Minibinder substitutions against a Clostridioides difficile glycosyl transferase

The starting design is an 86-residue minibinder that lays a strand and a helix against a largely helical surface of the capsular polysaccharide biosynthesis glycosyl transferase from Clostridioides difficile.

Target sequence, possibly a single domain: MKTVCYLADGSNPHTLKWCSFFKNKGYDIHVISLNGGHMEGIKIYNFGSNVEELKNENISKKTGYLGSIKQIKKLVNEIKPDILHAQYASSYGFIGSLLGYHPYIISVWGTDIYDFPNNGFIQKQIIKHNFRKADYIFSNSRDMAKEANKYTAKHVDVTFFGVDMDRFKPMEVEKEDAFVIGIIKSLEKNME

Starting design: EDDFLLIFIEPKGDEVEITIFTLDDGVLTEVILYIKKDDDDDDDPTFSVKIKVYVDNELIKEIDFSNISAEDVVELIVFFPEYFLN

Backbone model:
């Protein structure tokens, strides 16, 4: 059984849709979330809210934080996933970039690549750093892949994920199958 | 549970404050990076970074960098969490 560990917002319906999809394909799915979330049959680990229980006044007054990275690293090493996959090049991509766990995949979503790097020169360099640490980078459109390539010379694979497929005819399921095939190829390549 | 490492990134206008907290065997270390854009070239800016290190709320080290690149700033930002994680 192949194990995938996501760094992703576990409360986001698109995250849960893709987690359910891969679970139904026989993958063992774990989700490390800073924003909570729950789905029956999916292991979702919540690292966001419990930080505020720390008895330190300086910590409890801070905002805009990333979860407990040391505990996240310990958990990833206990799960021993076949792949670590961050959803969002900015926040979750940065967390994953610090863990030293491979193979490491980043999927771009939109605001993380269109907006975040334009907030400042440091944000731009953070994106470049995160992409440098990733073994593979995915995008769900050619336009986002082109935008991501402003910050990396690495190939950005165009795959579809987390889209509402109710609007497509039966042959549009093949697009999801192409995305699944891309993920499977990445897993098989790194299992050597 | 007992040990942790937390990173806070707080944009403050054209400045950024980054705080790293780590607890290791009951010792709390706090590293604060105060990052300011210099008043030079807007197309290829340089930055000034002040780093304060506290151990159990006592300031033990203060380090200053000036006229460094955005890439060098990110190297400073990732140095501390990578050090504490290993």
């Amino acid at each position: 059984m192949k194990t995938v560990c996501y760094l992703a917002d576990g409360s986001n319906p698109h995250t849960l849709k893709w987690c359910s999809f891969f679970k139904n394909k026989g993958y063992d799915i774990h989700v490390i979330s800073l924003n909570g979330g729950h789905m029956e049959g999916i292991k979702i680990y919540n690292f966001g809210s419990n930080v505020e229980e720390l008895k330190n006044e300086n910590i409890s007054k801070k905002t805009g934080y990333l979860g407990s990275i040391k505990q996240i690293k310990k958990l990833v090493n206990e799960i021993k996933p076949d792949i670590l996959h961050a959803q969002y090049a900015s926040s979750y991509g940065f967390i994953g970039s610090l863990l030293g766990y491979h193979p490491y995949i980043i999927s771009v979503w939109g605001t993380d690549i269109y907006d975040f790097p334009n907030n400042g020169f440091i944000q731009k360099q953070i994106i470049k750093h995160n992409f440098r640490k990733a073994d593979y980078i995915f995008s769900n459109s050619r336009d986002m892949a082109k935008e991501a390539n402003k910050y990396t010379a690495k190939h950005v694979d165009v795959t579809f994920f987390g889209v509402d497929m109710d609007r497509f005819k039966p042959m549009e399921v093949e697009k999801e199958d192409a995305f699944v095939i891309g993920i499977i190829k990445s897993l098989e390549k790194n299992m050597e | 549970e007992d040990d942790f490492l937390l990173i806070f990134i707080e944009p403050k206008g054209d400045e950024v404050e980054i705080t790293i907290f780590t607890l290791d065997d009951g010792v709390l270390t706090e590293v604060i990076l105060y990052i300011k854009k210099d008043d030079d070239d807007d197309d290829d800016p340089t930055f000034s970074v002040k780093i304060k290190v506290y151990v159990d709320n006592e300031l033990i080290k203060e380090i200053d960098f000036s006229n460094i690149s955005a890439e060098d700033v990110v190297e400073l930002i990732v140095f501390f969490p990578e050090y504490f994680l290993n």

All structures are computed, and each verdict on binding reflects how a modelled interface scores, with nothing measured.

The binder's first strand forms backbone hydrogen bonds with target Gly64, Leu66 and Ile69, while its Glu10 and Glu17 pair with target Lys62. Its helix runs from target Phe121 and Ile122 past His129 to Leu98. Each variant carries substitutions in the incumbent, the best binder so far, and these are kept only if it scores higher.

1. The variant p.Phe4Tyr/p.Val73Ile/p.Val74Met alters both elements. On the first strand, Phe4 rests on target Leu54 and Ile59. On the helix, Val73 meets target Ile122, and Val74 meets target Gln125, Ile126 and His129. It scores far below the incumbent. No reliable pose emerges, so contacts cannot show which substitution is responsible.

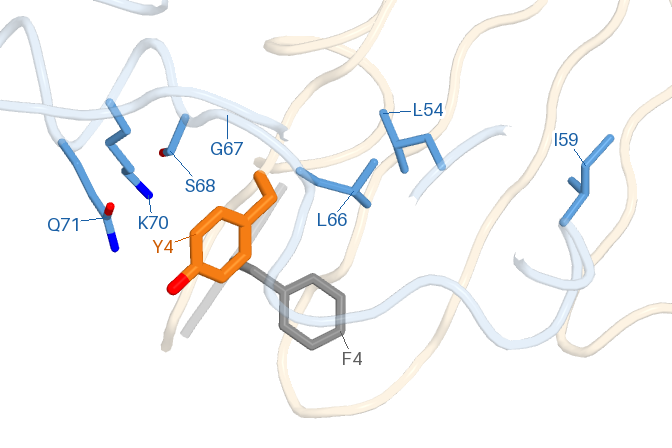
Substitution p.Phe4Tyr near target Leu54, Ile59 and Gly67, with the old side chain gray, the new one orange and target residues blue. These views use one predicted model apiece and draw its polar contacts as dashes; a bond that most other predictions lack is treated as absent in the text.

2. In p.Phe8Gln/p.Pro81Met, first-strand Phe8 starts against target Lys62 and Tyr65, and helix residue Pro81 against target Leu98. The pair is predicted to be beneficial and is kept. Gln8 only grazes target Ser60 and Gly64, Met81 retains target Leu98, and the strand loses packing on target Ile69 and Lys70. Relieving the helix of a proline may outweigh those losses, though neither substitution is tested alone.

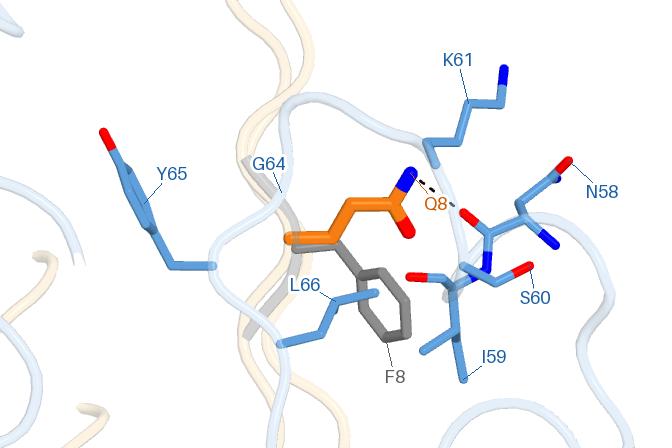
Substitution p.Phe8Gln near target Ser60, Gly64 and Tyr65.

3. The variant p.Phe47Tyr/p.Val74Met changes fourth-strand Phe47, which touches target Phe121 and Ile122, and Val74, now on target Gln125 and His129. It scores above the incumbent and replaces it. Tyr47 keeps only target Phe121, while Met74 adds target Phe94 and Ile126. Nearby, binder Val16 gains packing as Pro45, Glu71 and Val73 lose it. Flexible methionine plausibly fills this hydrophobic patch better, although it did not rescue variant 1.

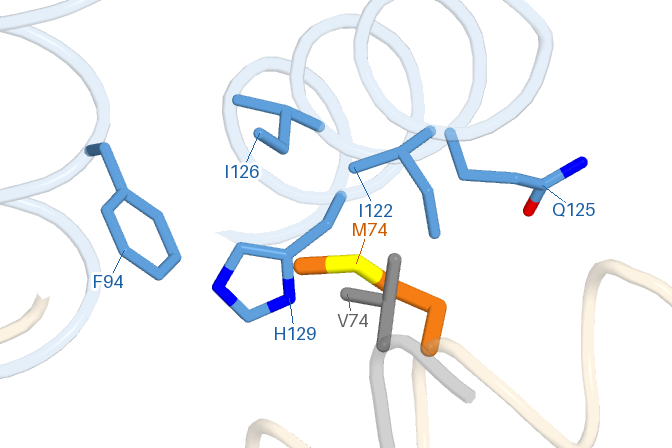
Substitution p.Val74Met among target Phe94, Gln125, Ile126 and His129.

4. With p.Ile7Trp/p.Met81Gly, the changes fall on first-strand Ile7, against target Leu66 and Phe94, and Met81, against target Leu98. They are predicted to be strongly deleterious. The binder cannot be placed with confidence. Tryptophan may crowd the strand's contact, and glycine may loosen the helix while removing its grip on target Leu98.

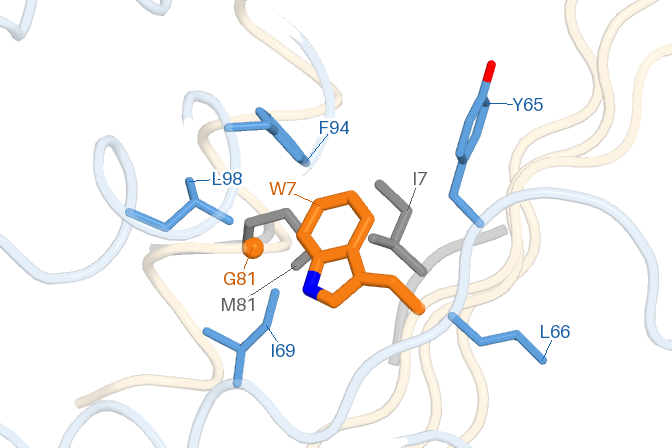
Substitutions p.Ile7Trp/p.Met81Gly near target Leu66, Phe94 and Leu98.

5. The variant p.Phe4Tyr/p.Ile18Val/p.Phe21Arg spans the first two strands. Phe4 touches target Leu54 and Ile59, Ile18 touches target Ile122, and Phe21 lies on target Asn56, Asn58, Ile59 and Tyr65. Scoring above the incumbent, it carries all three substitutions forward. The pose shifts: Tyr4 settles on target Gly67, Val18 and Arg21 lack steady contacts, and binder Leu5 loses its backbone bond to target Ile69. These contacts do not explain the gain.

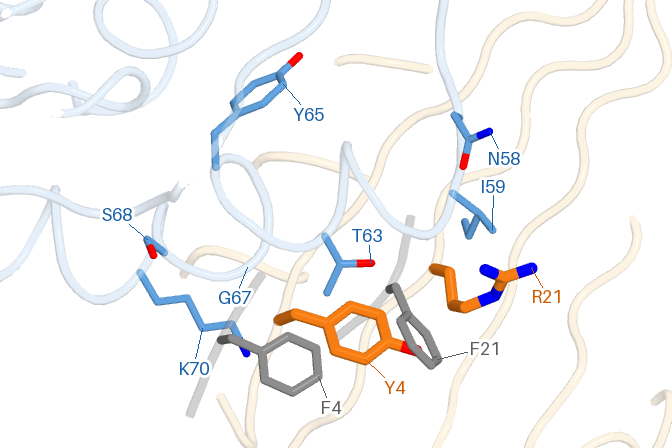
Substitutions p.Phe4Tyr/p.Phe21Arg near target Asn58, Ile59, Tyr65 and Gly67.

6. Both sites in p.Tyr4His/p.Ile9Val are on the first strand, with Tyr4 on target Gly67 and Ile9 on target Ile122. The result falls far below the incumbent. The binder moves, and His4 finds no stable partner, although Val9 still reaches target Ile122. The smaller side chains may anchor the strand less well.

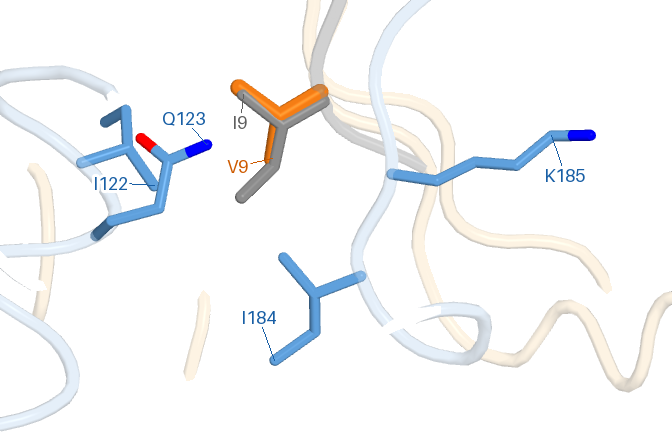
Substitution p.Ile9Val near target Ile122 and Gln123, with the old binder laid onto the new pose.

7. In p.Asp3Gln/p.Val73Ile, loop residue Asp3 initially brushes target Gly67, and Val73 sits on target Phe121. The combination is predicted to be deleterious. Gln3 merely skims target Lys70, and Ile73 keeps the same partner. Ile73 also appears in variant 1, hinting that extra bulk fits poorly, but the lost negative charge could matter too.

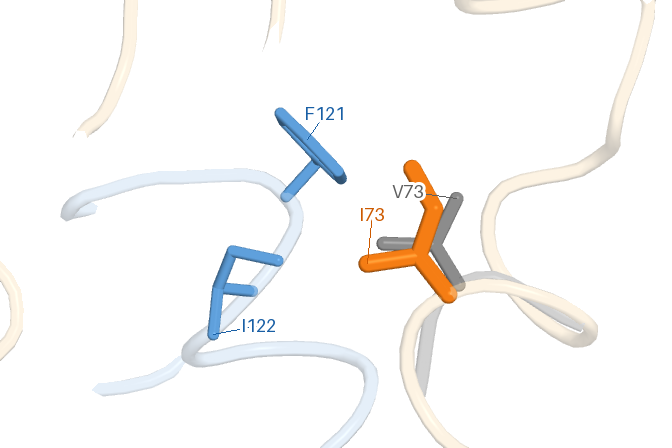
Substitution p.Val73Ile beside target Phe121 and Ile122.

8. The variant p.Leu5His/p.Glu71Leu replaces two lightly engaged residues: first-strand Leu5, near target Leu66, Gly67 and Ile69, and helix residue Glu71, near target Gln125 and Arg132. It scores below the incumbent. In a shifted pose, His5 makes a backbone bond to target Gly67 and leans on target Lys70, while Leu71 stays peripheral. Binder Ala70 and Val73 both lose target Phe121, which may cost more than the strand gains.

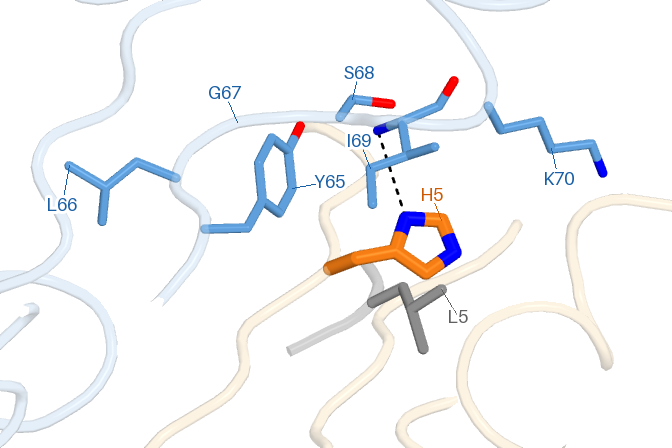
Substitution p.Leu5His near target Gly67, Ile69 and Lys70.

9. For p.Asp3Asn/p.Val78Asn, the prior contacts are Asp3 glancing off target Gly67 and helix residue Val78 resting on target His129. The predicted effect is strongly deleterious. The pose changes, leaving Asn3 without a steady contact and Asn78 only just reaching target Leu98 and His129. A polar amide probably suits this largely nonpolar helix face poorly.

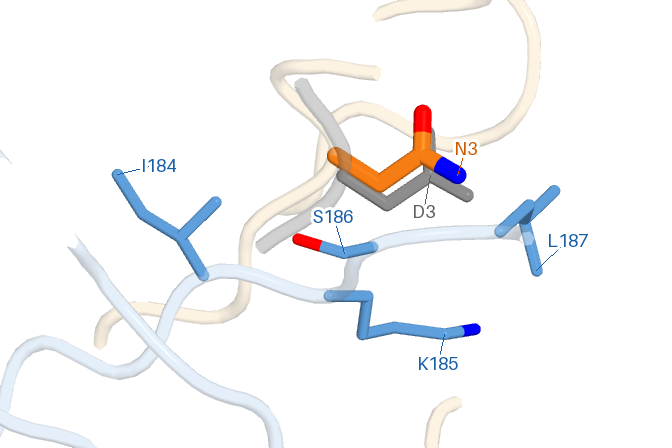
Substitution p.Asp3Asn near target Ile184 to Leu187, with the old binder laid onto the new pose.

10. The variant p.Val18Thr/p.Met74Arg/p.Ile77Arg changes the unengaged Val18 and two helix residues: Met74, on target Phe94, Gln125, Ile126 and His129, and Ile77, on target Ile122. It scores far below the incumbent. No dependable pose is found, perhaps because two positive charges are costly to bury against a hydrophobic patch bordered by basic residues.

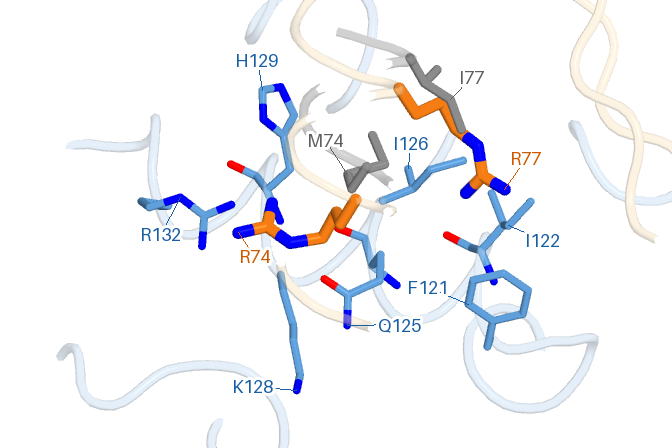
Substitutions p.Met74Arg/p.Ile77Arg laid onto the earlier pose, near target Ile122, Ile126 and His129.

11. In p.Glu1Lys/p.Asp3Glu/p.Ala70Glu, terminal Glu1 has no regular partner, Asp3 grazes target Gly67, and helix residue Ala70 fits against target Phe121 and Gln125. The set is predicted to be deleterious. Lys1 remains free, Glu3 forms a salt bridge with target Lys74, and Glu70 adds one with target Lys124 while keeping its packing. The contacts leave the decline unexplained, though exposed salt bridges often contribute little.

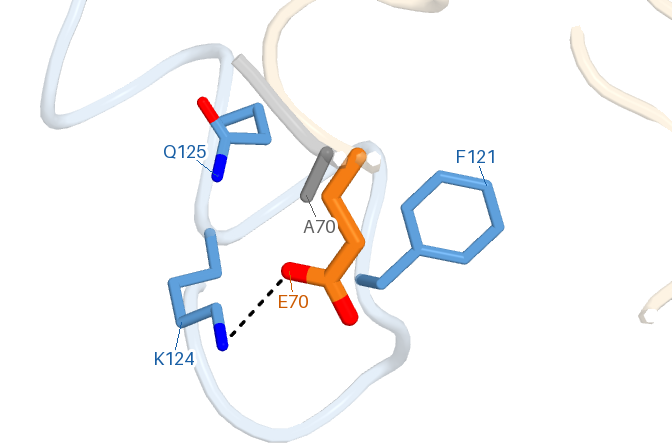
Substitution p.Ala70Glu beside target Phe121, Lys124 and Gln125.

12. The variant p.Thr22Asp/p.Val31Ile alters second-strand Thr22, in slight contact with target Lys70, and third-strand Val31, which has no steady target contact. It is predicted to be beneficial and becomes the incumbent. Asp22 forms a salt bridge with target Lys70, while Ile31 stays unengaged. Charge pairing is the likelier cause, but an effect of Ile31 on the binder's fold cannot be excluded.

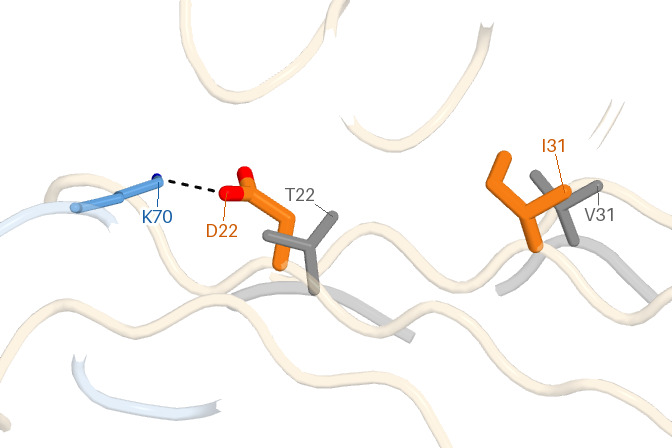
Substitutions p.Thr22Asp/p.Val31Ile with target Lys70.

13. With p.Glu10Tyr/p.Val73Ile, the residues replaced are first-strand Glu10, salt-bridged to target Lys62, and Val73, on target Phe121. The pair scores far below the incumbent. The binder shifts and Tyr10 holds no lasting contact, while Ile73 stays on target Phe121. Losing the salt bridge probably hurts, and Ile73 may again contribute.

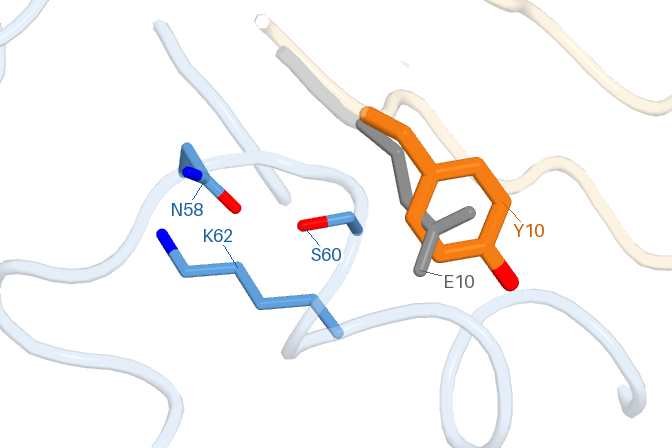
Substitution p.Glu10Tyr near target Asn58, Ser60 and Lys62.

14. The variant p.Leu5Arg/p.Tyr47Phe replaces Leu5, now backbone-bonded to target Gly67 and nestled against target Ile69 and Lys70, and reverts Tyr47, on target Phe121. This is predicted to be strongly deleterious. The binder's placement becomes uncertain. Earlier incumbents tolerated Phe47, so suspicion falls on arginine, whose charge may be repelled by target Lys70.

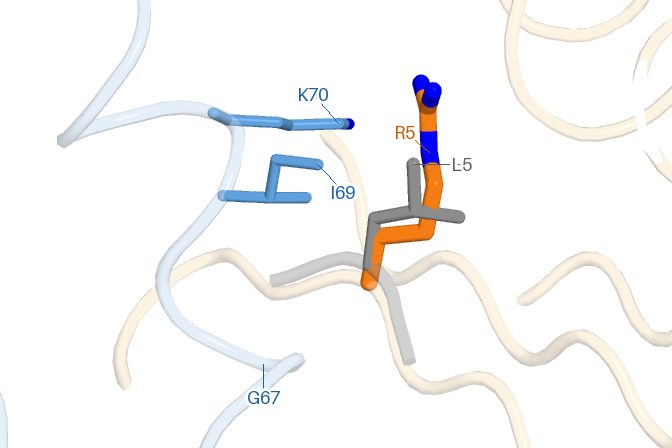
Substitution p.Leu5Arg laid onto the earlier pose, near target Gly67, Ile69 and Lys70.

15. In p.Ala70Trp/p.Leu85Lys, opposite ends of the helix change. Ala70 touches target Phe121 and Gln125, while Leu85 contacts target Ile69, Lys70 and Leu98 and makes a backbone hydrogen bond to target Lys73. The variant scores far below the incumbent. It yields no trustworthy pose. Tryptophan may be too large, and lysine would bring positive charge to a nonpolar contact flanked by target lysines.

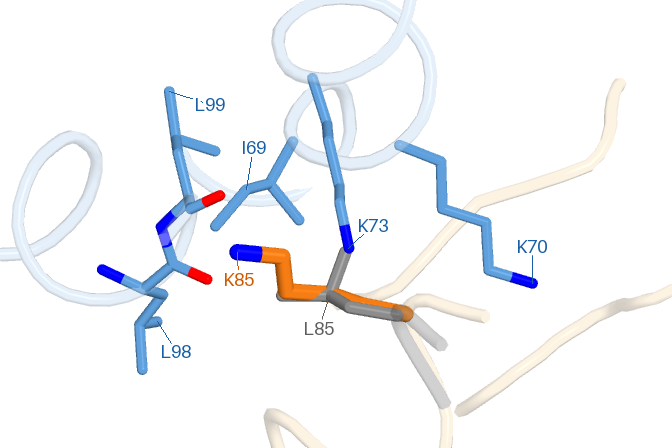
Substitution p.Leu85Lys laid onto the earlier pose, near target Ile69, Lys70, Lys73 and Leu98.

The best design is variant 12, which combines p.Phe4Tyr/p.Phe8Gln/p.Ile18Val/p.Phe21Arg/p.Thr22Asp/p.Val31Ile/p.Phe47Tyr/p.Val74Met/p.Pro81Met. It scores far above the start, with a confidently predicted interface.

Final design: EDDYLLIQIEPKGDEVEVTIRDLDDGVLTEIILYIKKDDDDDDDPTYSVKIKVYVDNELIKEIDFSNISAEDVMELIVFFMEYFLN

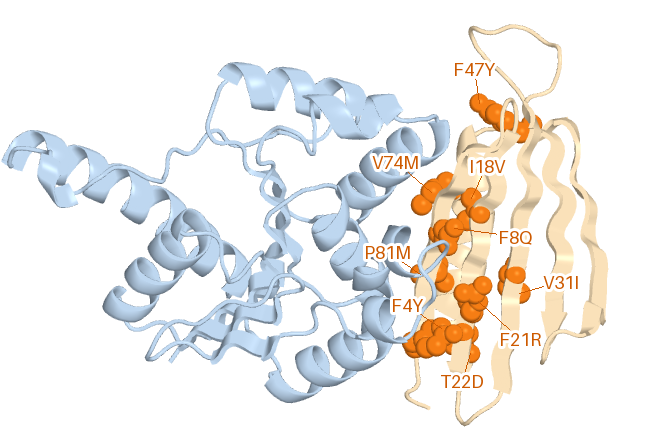
The final complex, with the target pale blue, the binder pale orange and side chains that differ from the start as orange spheres.

The predictions favor a nonpolar helix face: compact Ala70 and Val73 on target Phe121, long, flexible Met74 reaching target Phe94 and Ile126, Ile77 on target Ile122, Val78 on target His129, and Met81 and Leu85 on target Leu98. On the strands, they favor Tyr4 and a backbone bond at target Gly67, hydrophobic Leu5, Ile7 and Ile9 against target Ile69, Phe94 and Ile122, and aromatic Tyr47 beside target Phe121. Acidic Glu10 and Asp22 complement target Lys62 and Lys70.

Because substitutions always come in groups, each positional preference is an inference. The predictions argue against positive charge at binder positions 5, 74, 77 and 85, added bulk at 7, 70 and 73, a polar residue at 78 and glycine at 81. They favor preserving the hydrophobic contacts and the two lysine pairings over simply adding more salt bridges.